# A nanobody on the helical face of a DUF2116 protein

The surface covered by this nanobody was a mostly helical patch where charged side chains lay beside exposed hydrophobic ones. It belonged to a DUF2116 family Zn-ribbon domain-containing protein from a Bacteroidales bacterium. However plausible they look, all structures and binding effects here were computed, not measured.

Target sequence: MGYDKNIRKMPVCLECGNRIRYGRTDKKFCCEDCRTKHHNDLARAGRSFRNKVIAIINRNYEILDGILRMGMDSADLVDLSALGFAPGMVTSYRHIGKHDVFTCYDIKYIMTKTRIYSIVKINNLSVNLQIKTEMKDQ

Starting nanobody: EVQLVESGGGQVETGGSLRLSCQASGSTEPPLIMAWFRQRPGKEREFVATIQNEDGKTTYGSSVKGRFTISRDNAKSTVYLQMNSLKPEDTAVYYCYAVYPGMSSWGQGTQVTVSS

A model of the two together, with the target as the first chain:
């Protein structure tokens, strides 16, 4: 029995770690099952990370919505942070005049170093009307 | 929909203690955050204490730190506020607040009155 003189040049499977015994030296997987599992695991991990980011944004929304339902339109960032509010996790940002205006889904607010204020909930029609009104006043 | 019911309010003398409870019902998931707020006569609603479900971290408003303790019993779906060394300025309606995935909820409040 002779040794396969190319076996030491063959890569290991990216999924199972076994030496790939046949095929090109740039082969990445020993079989289709390993290729499929590896790609499915990578896709699952990517979805998991994005879902964690979305969950943080959703938590911000529920905090802001709760504040609005109690009739408050402002809050200290220290108190919001204690509730788990993450100030950098927004859906949009605009700098208008001297104000930093943020949105979290359909809630709009102004944020300073220490507070948020002018918290308001905007539906699709109200968002369009507010944007047009603000532009006309400029 | 999650319902929060506060209990344990009442009248107490200065220096006394009370323990508030807030029991959640109608939930299929644990809360992300449980908190207590209060509204003193003629004042805006203000933050009192919070407990995060993920790591159990607690945070307190400056006027109650060292006197009040928030805690939870997940088996009973209940959060507590132990109030010690009570002062007349602690007189307020105390509200339970909870943030869940996809919703948040307020309790209806329980009155605490601290007499001189």
């Amino acid at each position: 029995m002779g040794y396969d003189k190319n076996i030491r040049k063959m890569p290991v499977c990216l999924e199972c770690g076994n030496r790939i015994r046949y095929g090109r030296t740039d082969k990445k997987f020993c079989c289709e099952d390993c290729r499929t599992k590896h790609h499915n695991d990578l896709a699952r991990a990517g979805r998991s990370f994005r879902n964690k980011v979305i969950a943080i944004i959703n938590r911000n929304y529920e905090i802001l919505d709760g504040i609005l339902r109690m009739g408050m339109d402002s809050a200290d960032l220290v108190d919001l942070s204690a509730l788990g509010f993450a100030p950098g996790m927004v859906t949009s940002y605009r700098h208008i005049g001297k104000h930093d205006v943020f949105t979290c889904y359909d809630i709009k607010y102004i944020m300073t170093k220490t507070r948020i204020y002018s918290i308001v909930k905007i539906n699709n029609l109200s968002v369009n009307l507010q944007i047009k009104t603000e532009m006309k006043d400029q | 929909e999650v319902q929060l019911v506060e209990s344990g309010g009442g009248q107490v003398e200065t220096g006394g203690s009370l323990r508030l409870s807030c029991q959640a019902s109608g939930s299929t998931e644990p809360p992300l955050i449980m908190a207590w707020f209060r509204q003193r006569p003629g004042k805006e609603r203000e933050f009192v204490a919070t407990i995060q479900n993920e790591d159990g971290k607690t945070t307190y408003g400056s006027s109650v730190k060292g006197r009040f303790t928030i805690s939870r019993d997940n088996a009973k779906s209940t959060v507590y506020l132990q109030m010690n060394s009570l002062k007349p300025e602690d007189t307020a309606v105390y509200y339970c607040y909870a943030v869940y995935p996809g919703m948040s909820s307020w309790g209806q409040g329980t009155q605490v009155t601290v007499s001189s």

Numbering runs sequentially along each chain, without an antibody scheme. In the starting model, the binder's CDR loops reached target Arg59, Glu62, Ile63, Arg69, Ala82 and Leu83. Its framework also took part, with Phe37, Arg45, Phe47 and Trp106 all resting on the target. This design was the first lead.

## Round 1

The sequence containing tyrosine 97 to asparagine, serine 104 to arginine and serine 105 to aspartate, all in CDR3, was predicted to bind far more loosely than the start. Binder Tyr97 had rested against target Leu83, Ser104 had hydrogen-bonded to target Arg69 and the Glu62 backbone, and Ser105 had only grazed Arg69.

The variant could not be placed reliably. Losing an aromatic ring or bringing a positive charge near Arg69 could have hurt, but the effects were not separable.

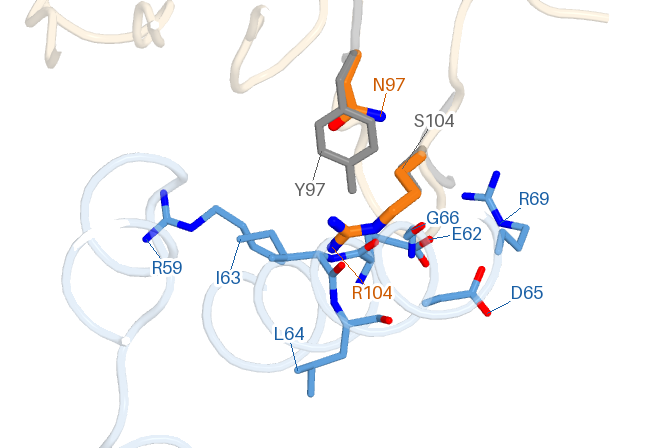
Serine 104 to arginine and tyrosine 97 to asparagine, overlaid on the earlier pose, with old side chains gray, new ones orange and target residues, including Glu62 and Arg69, blue. Throughout, dashed lines are the polar contacts of just the one model drawn; only those that persist from model to model count as bonds in the text.

## Round 2

Serine 104 to proline amounted to a large downgrade in predicted binding. No dependable pose emerged, and the start remained the current lead. Proline has neither serine's hydroxyl nor a backbone NH, and it restricts loop shape, so it probably disrupted the hydrogen bonds to target Glu62 and Arg69.

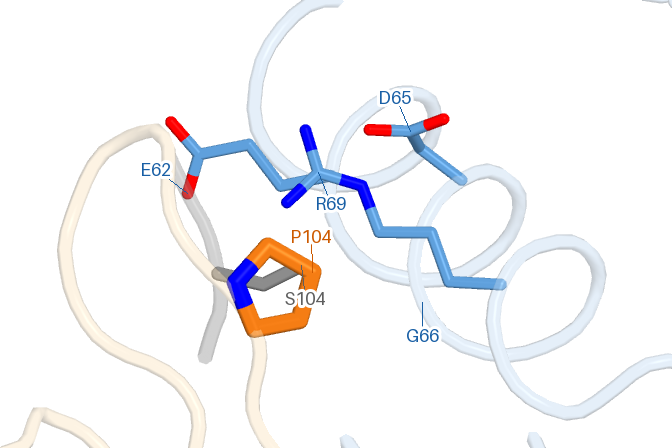
Serine 104 to proline beside target Glu62, Asp65, Gly66 and Arg69.

## Round 3

For predicted binding, isoleucine 33 to valine in CDR1 with threonine 59 to phenylalanine in CDR2 was highly beneficial, and the pair entered the current lead. Both positions kept their partners: binder Val33 met target Leu83, and binder Phe59 met target Ala82. Framework Trp106 also gained packing against target Gly66.

The replacements may have let the hydrophobic surfaces settle together more closely, although neither could be credited alone.

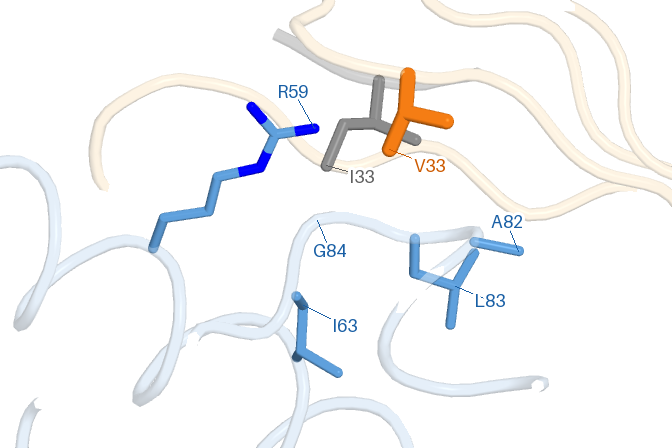
Isoleucine 33 to valine near target Ile63, Ala82 and Leu83.

## Round 4

The glutamine 52 to tyrosine variant seemed, in the model, to bind less strongly than the current lead and was dropped. This CDR2 glutamine had only brushed target Ser81 and Ala82. Tyrosine lay against Ala82 and hydrogen-bonded to the target backbone at Ser81, Ala82 and Gly84. These richer contacts did not explain the loss, a reminder that added hydrogen bonds need not improve a design.

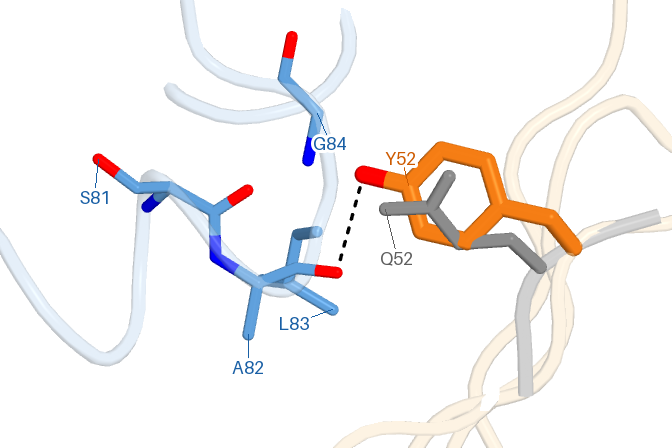
Glutamine 52 to tyrosine beside target Ser81, Ala82, Leu83 and Gly84.

## Round 5

The sequence carrying leucine 32 to glutamine, tyrosine 97 to leucine and valine 99 to leucine was computed to bind far more loosely, and was set aside. Binder Leu32 had leaned on target Arg59, Tyr97 on Gly66 and Leu83, and Val99 on Ile63. Afterward, Gln32 and Leu97 had no lasting partner, and Leu99 merely skimmed the surface.

The framework gained contacts around target Met70 and Met72, while binder Val33 lost target Leu83 and binder Ser104 lost target Glu62. Such scattered changes suggested that the whole nanobody had shifted.

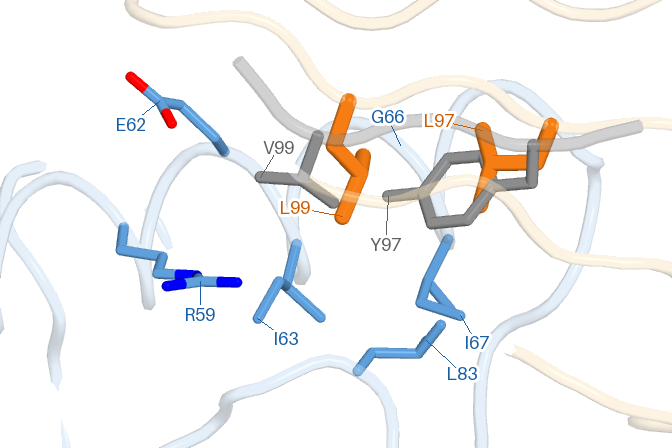
Tyrosine 97 to leucine and valine 99 to leucine near target Ile63, Gly66 and Leu83.

## Round 6

Leucine 32 to glutamate, valine 33 to tryptophan and valine 99 to tryptophan together made a severe downgrade to modelled binding. The old residues had touched target Arg59, Leu83 and Ile63, respectively, whereas the variant had no trustworthy placement. Glutamate could in principle pair with arginine, but two tryptophans in spaces that had held valines probably crowded the interface. None was kept.

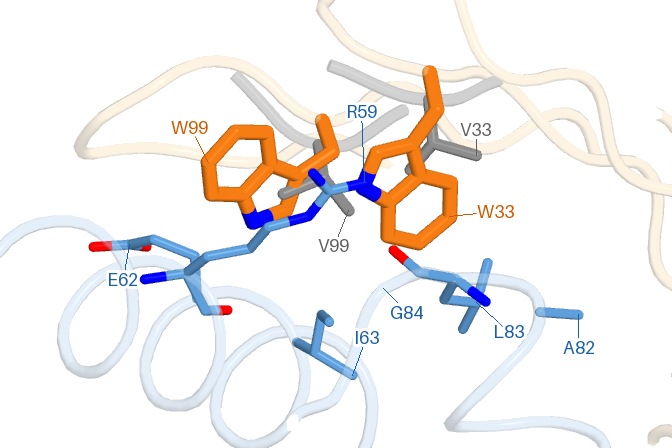
Valine 33 to tryptophan and valine 99 to tryptophan, overlaid on the earlier pose near target Arg59, Ile63 and Leu83.

## Round 7

For expected binding, valine 99 to tyrosine with tyrosine 100 to histidine was strongly detrimental, so the current lead stood. In CDR3, Val99 had sat against target Ile63, while Tyr100 had scarcely reached target Glu62. The new pose was too uncertain to read. Every enlargement of position 99 had accompanied a large loss, suggesting limited room, though always alongside other replacements.

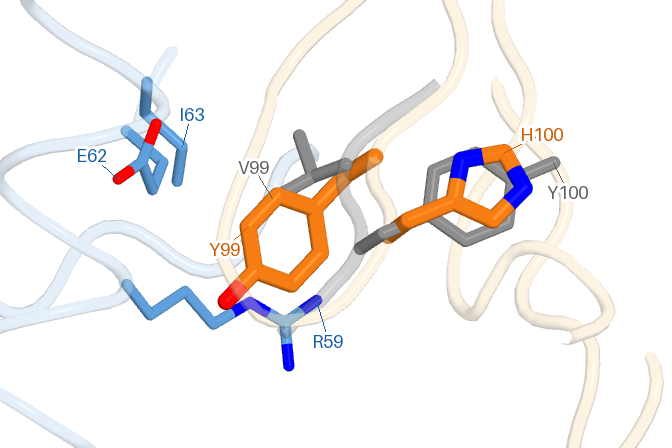
Valine 99 to tyrosine and tyrosine 100 to histidine near target Arg59, Glu62 and Ile63.

## Round 8

The tyrosine 97 to phenylalanine variant appeared in the prediction to bind more strongly than the current lead, and replaced it. Both rings lay against target Gly66 and Leu83. Because only a hydroxyl was removed, this comparison was unusually clean. The site probably favored a ring that could cover a nonpolar surface without the cost of pulling a polar group out of water.

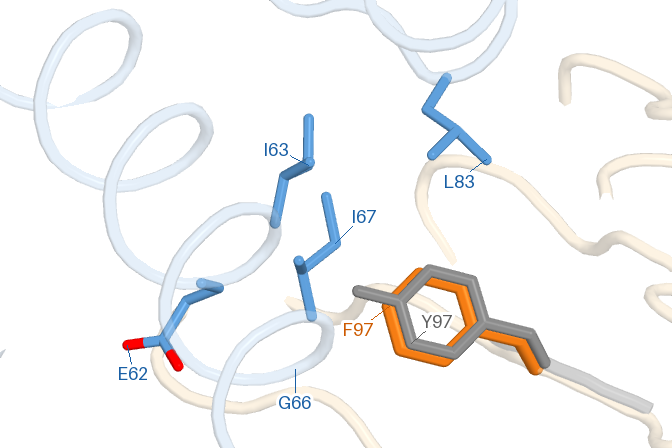
Tyrosine 97 to phenylalanine among target Ile63, Gly66, Ile67 and Leu83.

## Round 9

The sequence containing glycine 102 to alanine bound with essentially unchanged predicted tightness. Either CDR3 residue made only glancing contact with target Glu62, so the added methyl group apparently had little to cover. Binder Trp106 picked up target Met72 without evident benefit, and glycine stayed.

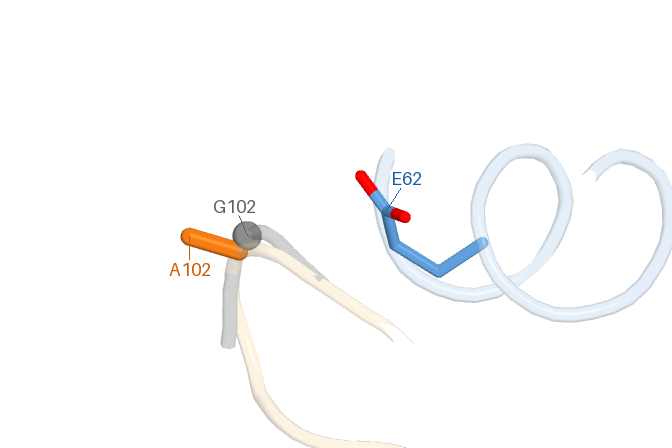
Glycine 102 to alanine beside target Glu62.

## Round 10

Phenylalanine 59 to leucine with tyrosine 100 to leucine counted as a downgrade to computed binding and was discarded. Binder Leu59 still contacted target Ala82, and binder Leu100 still grazed target Glu62. Two aromatic rings were gone, but the unchanged partners left the cause unclear.

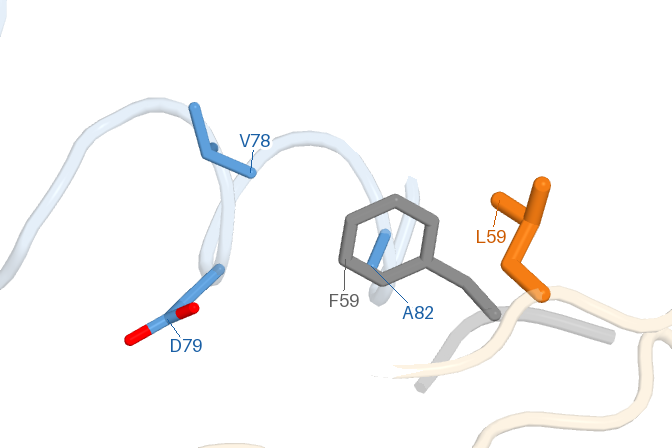
Phenylalanine 59 to leucine near target Val78, Asp79 and Ala82.

## Round 11

For modelled binding, leucine 32 to phenylalanine was roughly neutral, and leucine was retained. The CDR1 ring rested on target Arg59 just as leucine had. Elsewhere, binder Ser104 gained a hydrogen bond to the target's Gly66 backbone while binder Gln52 lost one to Arg59, changes that may have offset each other.

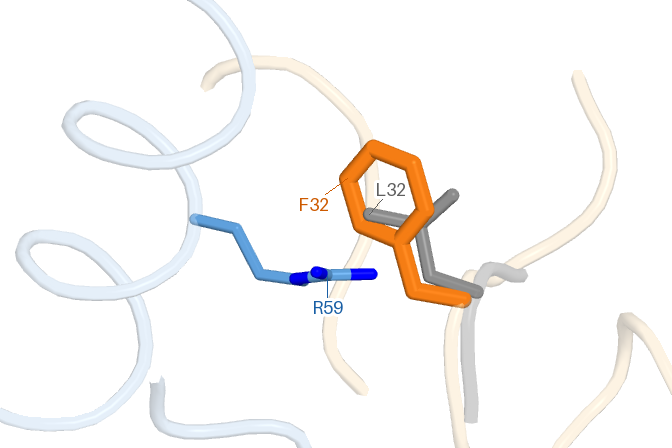
Leucine 32 to phenylalanine beside target Arg59.

## Round 12

The leucine 32 to tyrosine variant seemed, by computation, to bind about as strongly as the current lead and was not adopted. Tyrosine also lay against target Arg59. Aromatic rings can interact favorably with arginine's positive charge, but here leucine's simple packing apparently served as well.

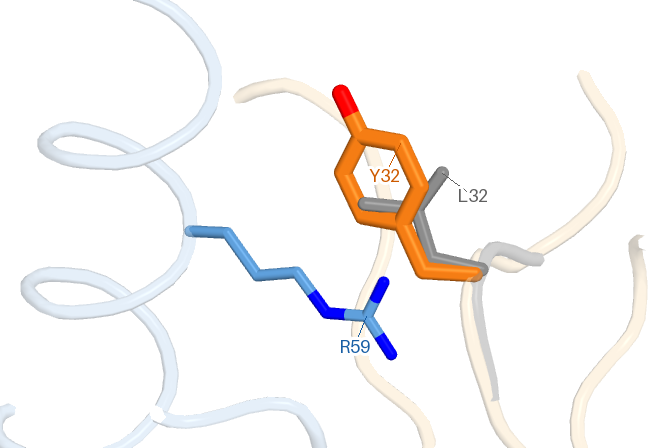
Leucine 32 to tyrosine beside target Arg59.

## Round 13

The sequence with glycine 102 to lysine and serine 104 to histidine was predicted to bind about as tightly as the current lead, which stayed. Binder Lys102, like glycine, hardly touched target Glu62, despite their opposite charges. Binder His104 hydrogen-bonded to the side chain and backbone of Glu62 and nestled against target Asp65 and Gly66, but lacked serine's bonds to Arg69. This may have been an even trade.

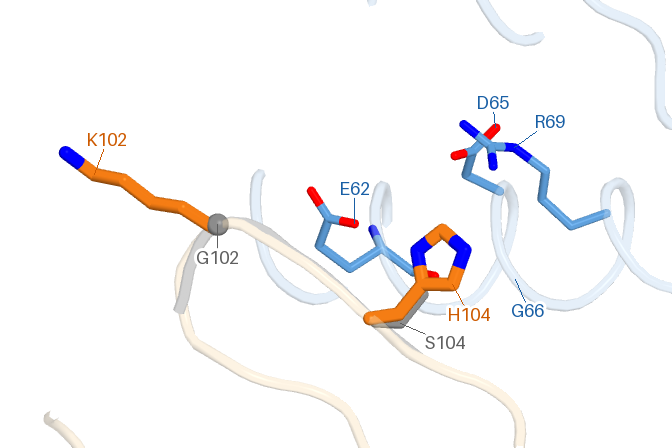
Serine 104 to histidine and glycine 102 to lysine near target Glu62, Asp65, Gly66 and Arg69.

## Round 14

Threonine 50 to serine, tyrosine 100 to phenylalanine and serine 104 to asparagine were jointly an upgrade to predicted binding, and all entered the current lead. In CDR2, Ser50 kept threonine's hydrogen bond to the target's Ala82 backbone but gave up its packing against Ala82 and Leu83. Binder Phe100 remained at the fringe of target Glu62.

Binder Asn104 preserved the bonds to target Arg69 and the Glu62 backbone while adding the Glu62 and Asp65 side chains. Its amide can both donate and accept hydrogen bonds, which plausibly suited this mixture of charges, although its contribution was not isolated. Elsewhere, binder Phe47 gained target Leu83, Trp106 gained Met72, and Gln52 lost its bond to Arg59.

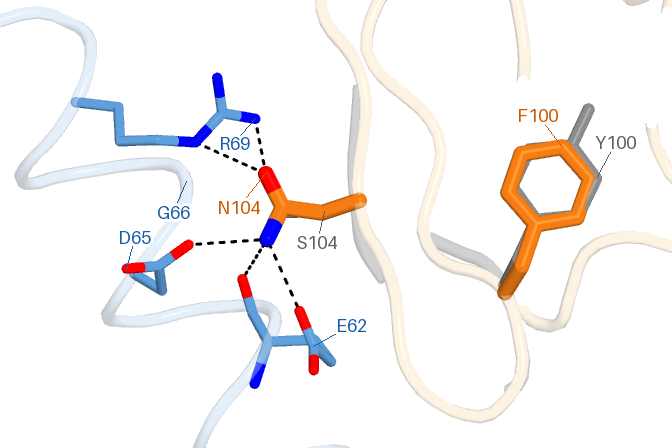
Serine 104 to asparagine and tyrosine 100 to phenylalanine near target Glu62, Asp65 and Arg69.

## Round 15

For computed binding, leucine 32 to phenylalanine with phenylalanine 59 to serine was about neutral, and neither was kept. Binder Phe32 still met target Arg59, and binder Ser59 still met target Ala82. Binder Val99 gained packing against target Glu62 and Ile63, while binder Arg45 lost target Met72. The tolerance of serine cautioned against attributing the gain in round 3 to the ring at position 59.

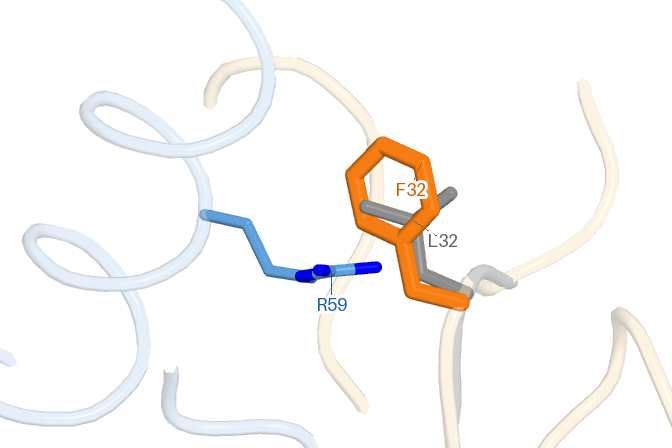
Leucine 32 to phenylalanine next to target Arg59.

## The resulting design

The best design came from round 14. It carried Val33, Ser50, Phe59, Phe97, Phe100 and Asn104, had a confidently modelled interface, and was predicted to bind far better than the start.

Final sequence: EVQLVESGGGQVETGGSLRLSCQASGSTEPPLVMAWFRQRPGKEREFVASIQNEDGKTFYGSSVKGRFTISRDNAKSTVYLQMNSLKPEDTAVYYCFAVFPGMNSWGQGTQVTVSS

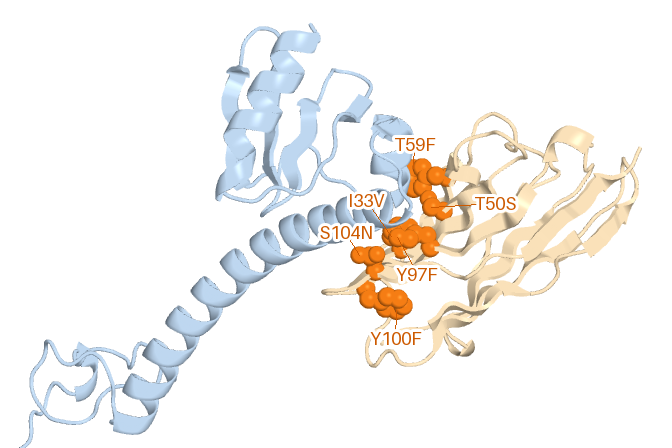
The final complex, with the target pale blue, the binder pale orange and side chains differing from the start as orange spheres.

## What this target wants from a binder

The predictions favored well-fitted nonpolar side chains around target Gly66, Ala82 and Leu83. The clearest case was phenylalanine at binder position 97, accompanied by compact valines at 33 and 99. Framework Phe37, Arg45, Phe47 and Trp106 extended the interface from target Leu83 to Met70 and Met72, although they were never varied.

Facing target Glu62, Asp65 and Arg69, binder position 104 did best with a neutral hydrogen-bonding side chain, asparagine in the best design. Binder Ser50 and Gln52 supplied polar links to the target's Ala82 backbone. Binder position 32 accepted leucine, phenylalanine or tyrosine, position 102 was tolerant, and the needs of 59 and 100 remained unresolved.

The predictions argued directly against proline at 104 and tyrosine at 52. Less certainly, because the replacements came in groups, they disfavored arginine at 104, bulky residues at 33 and 99, and loss of the ring at 97.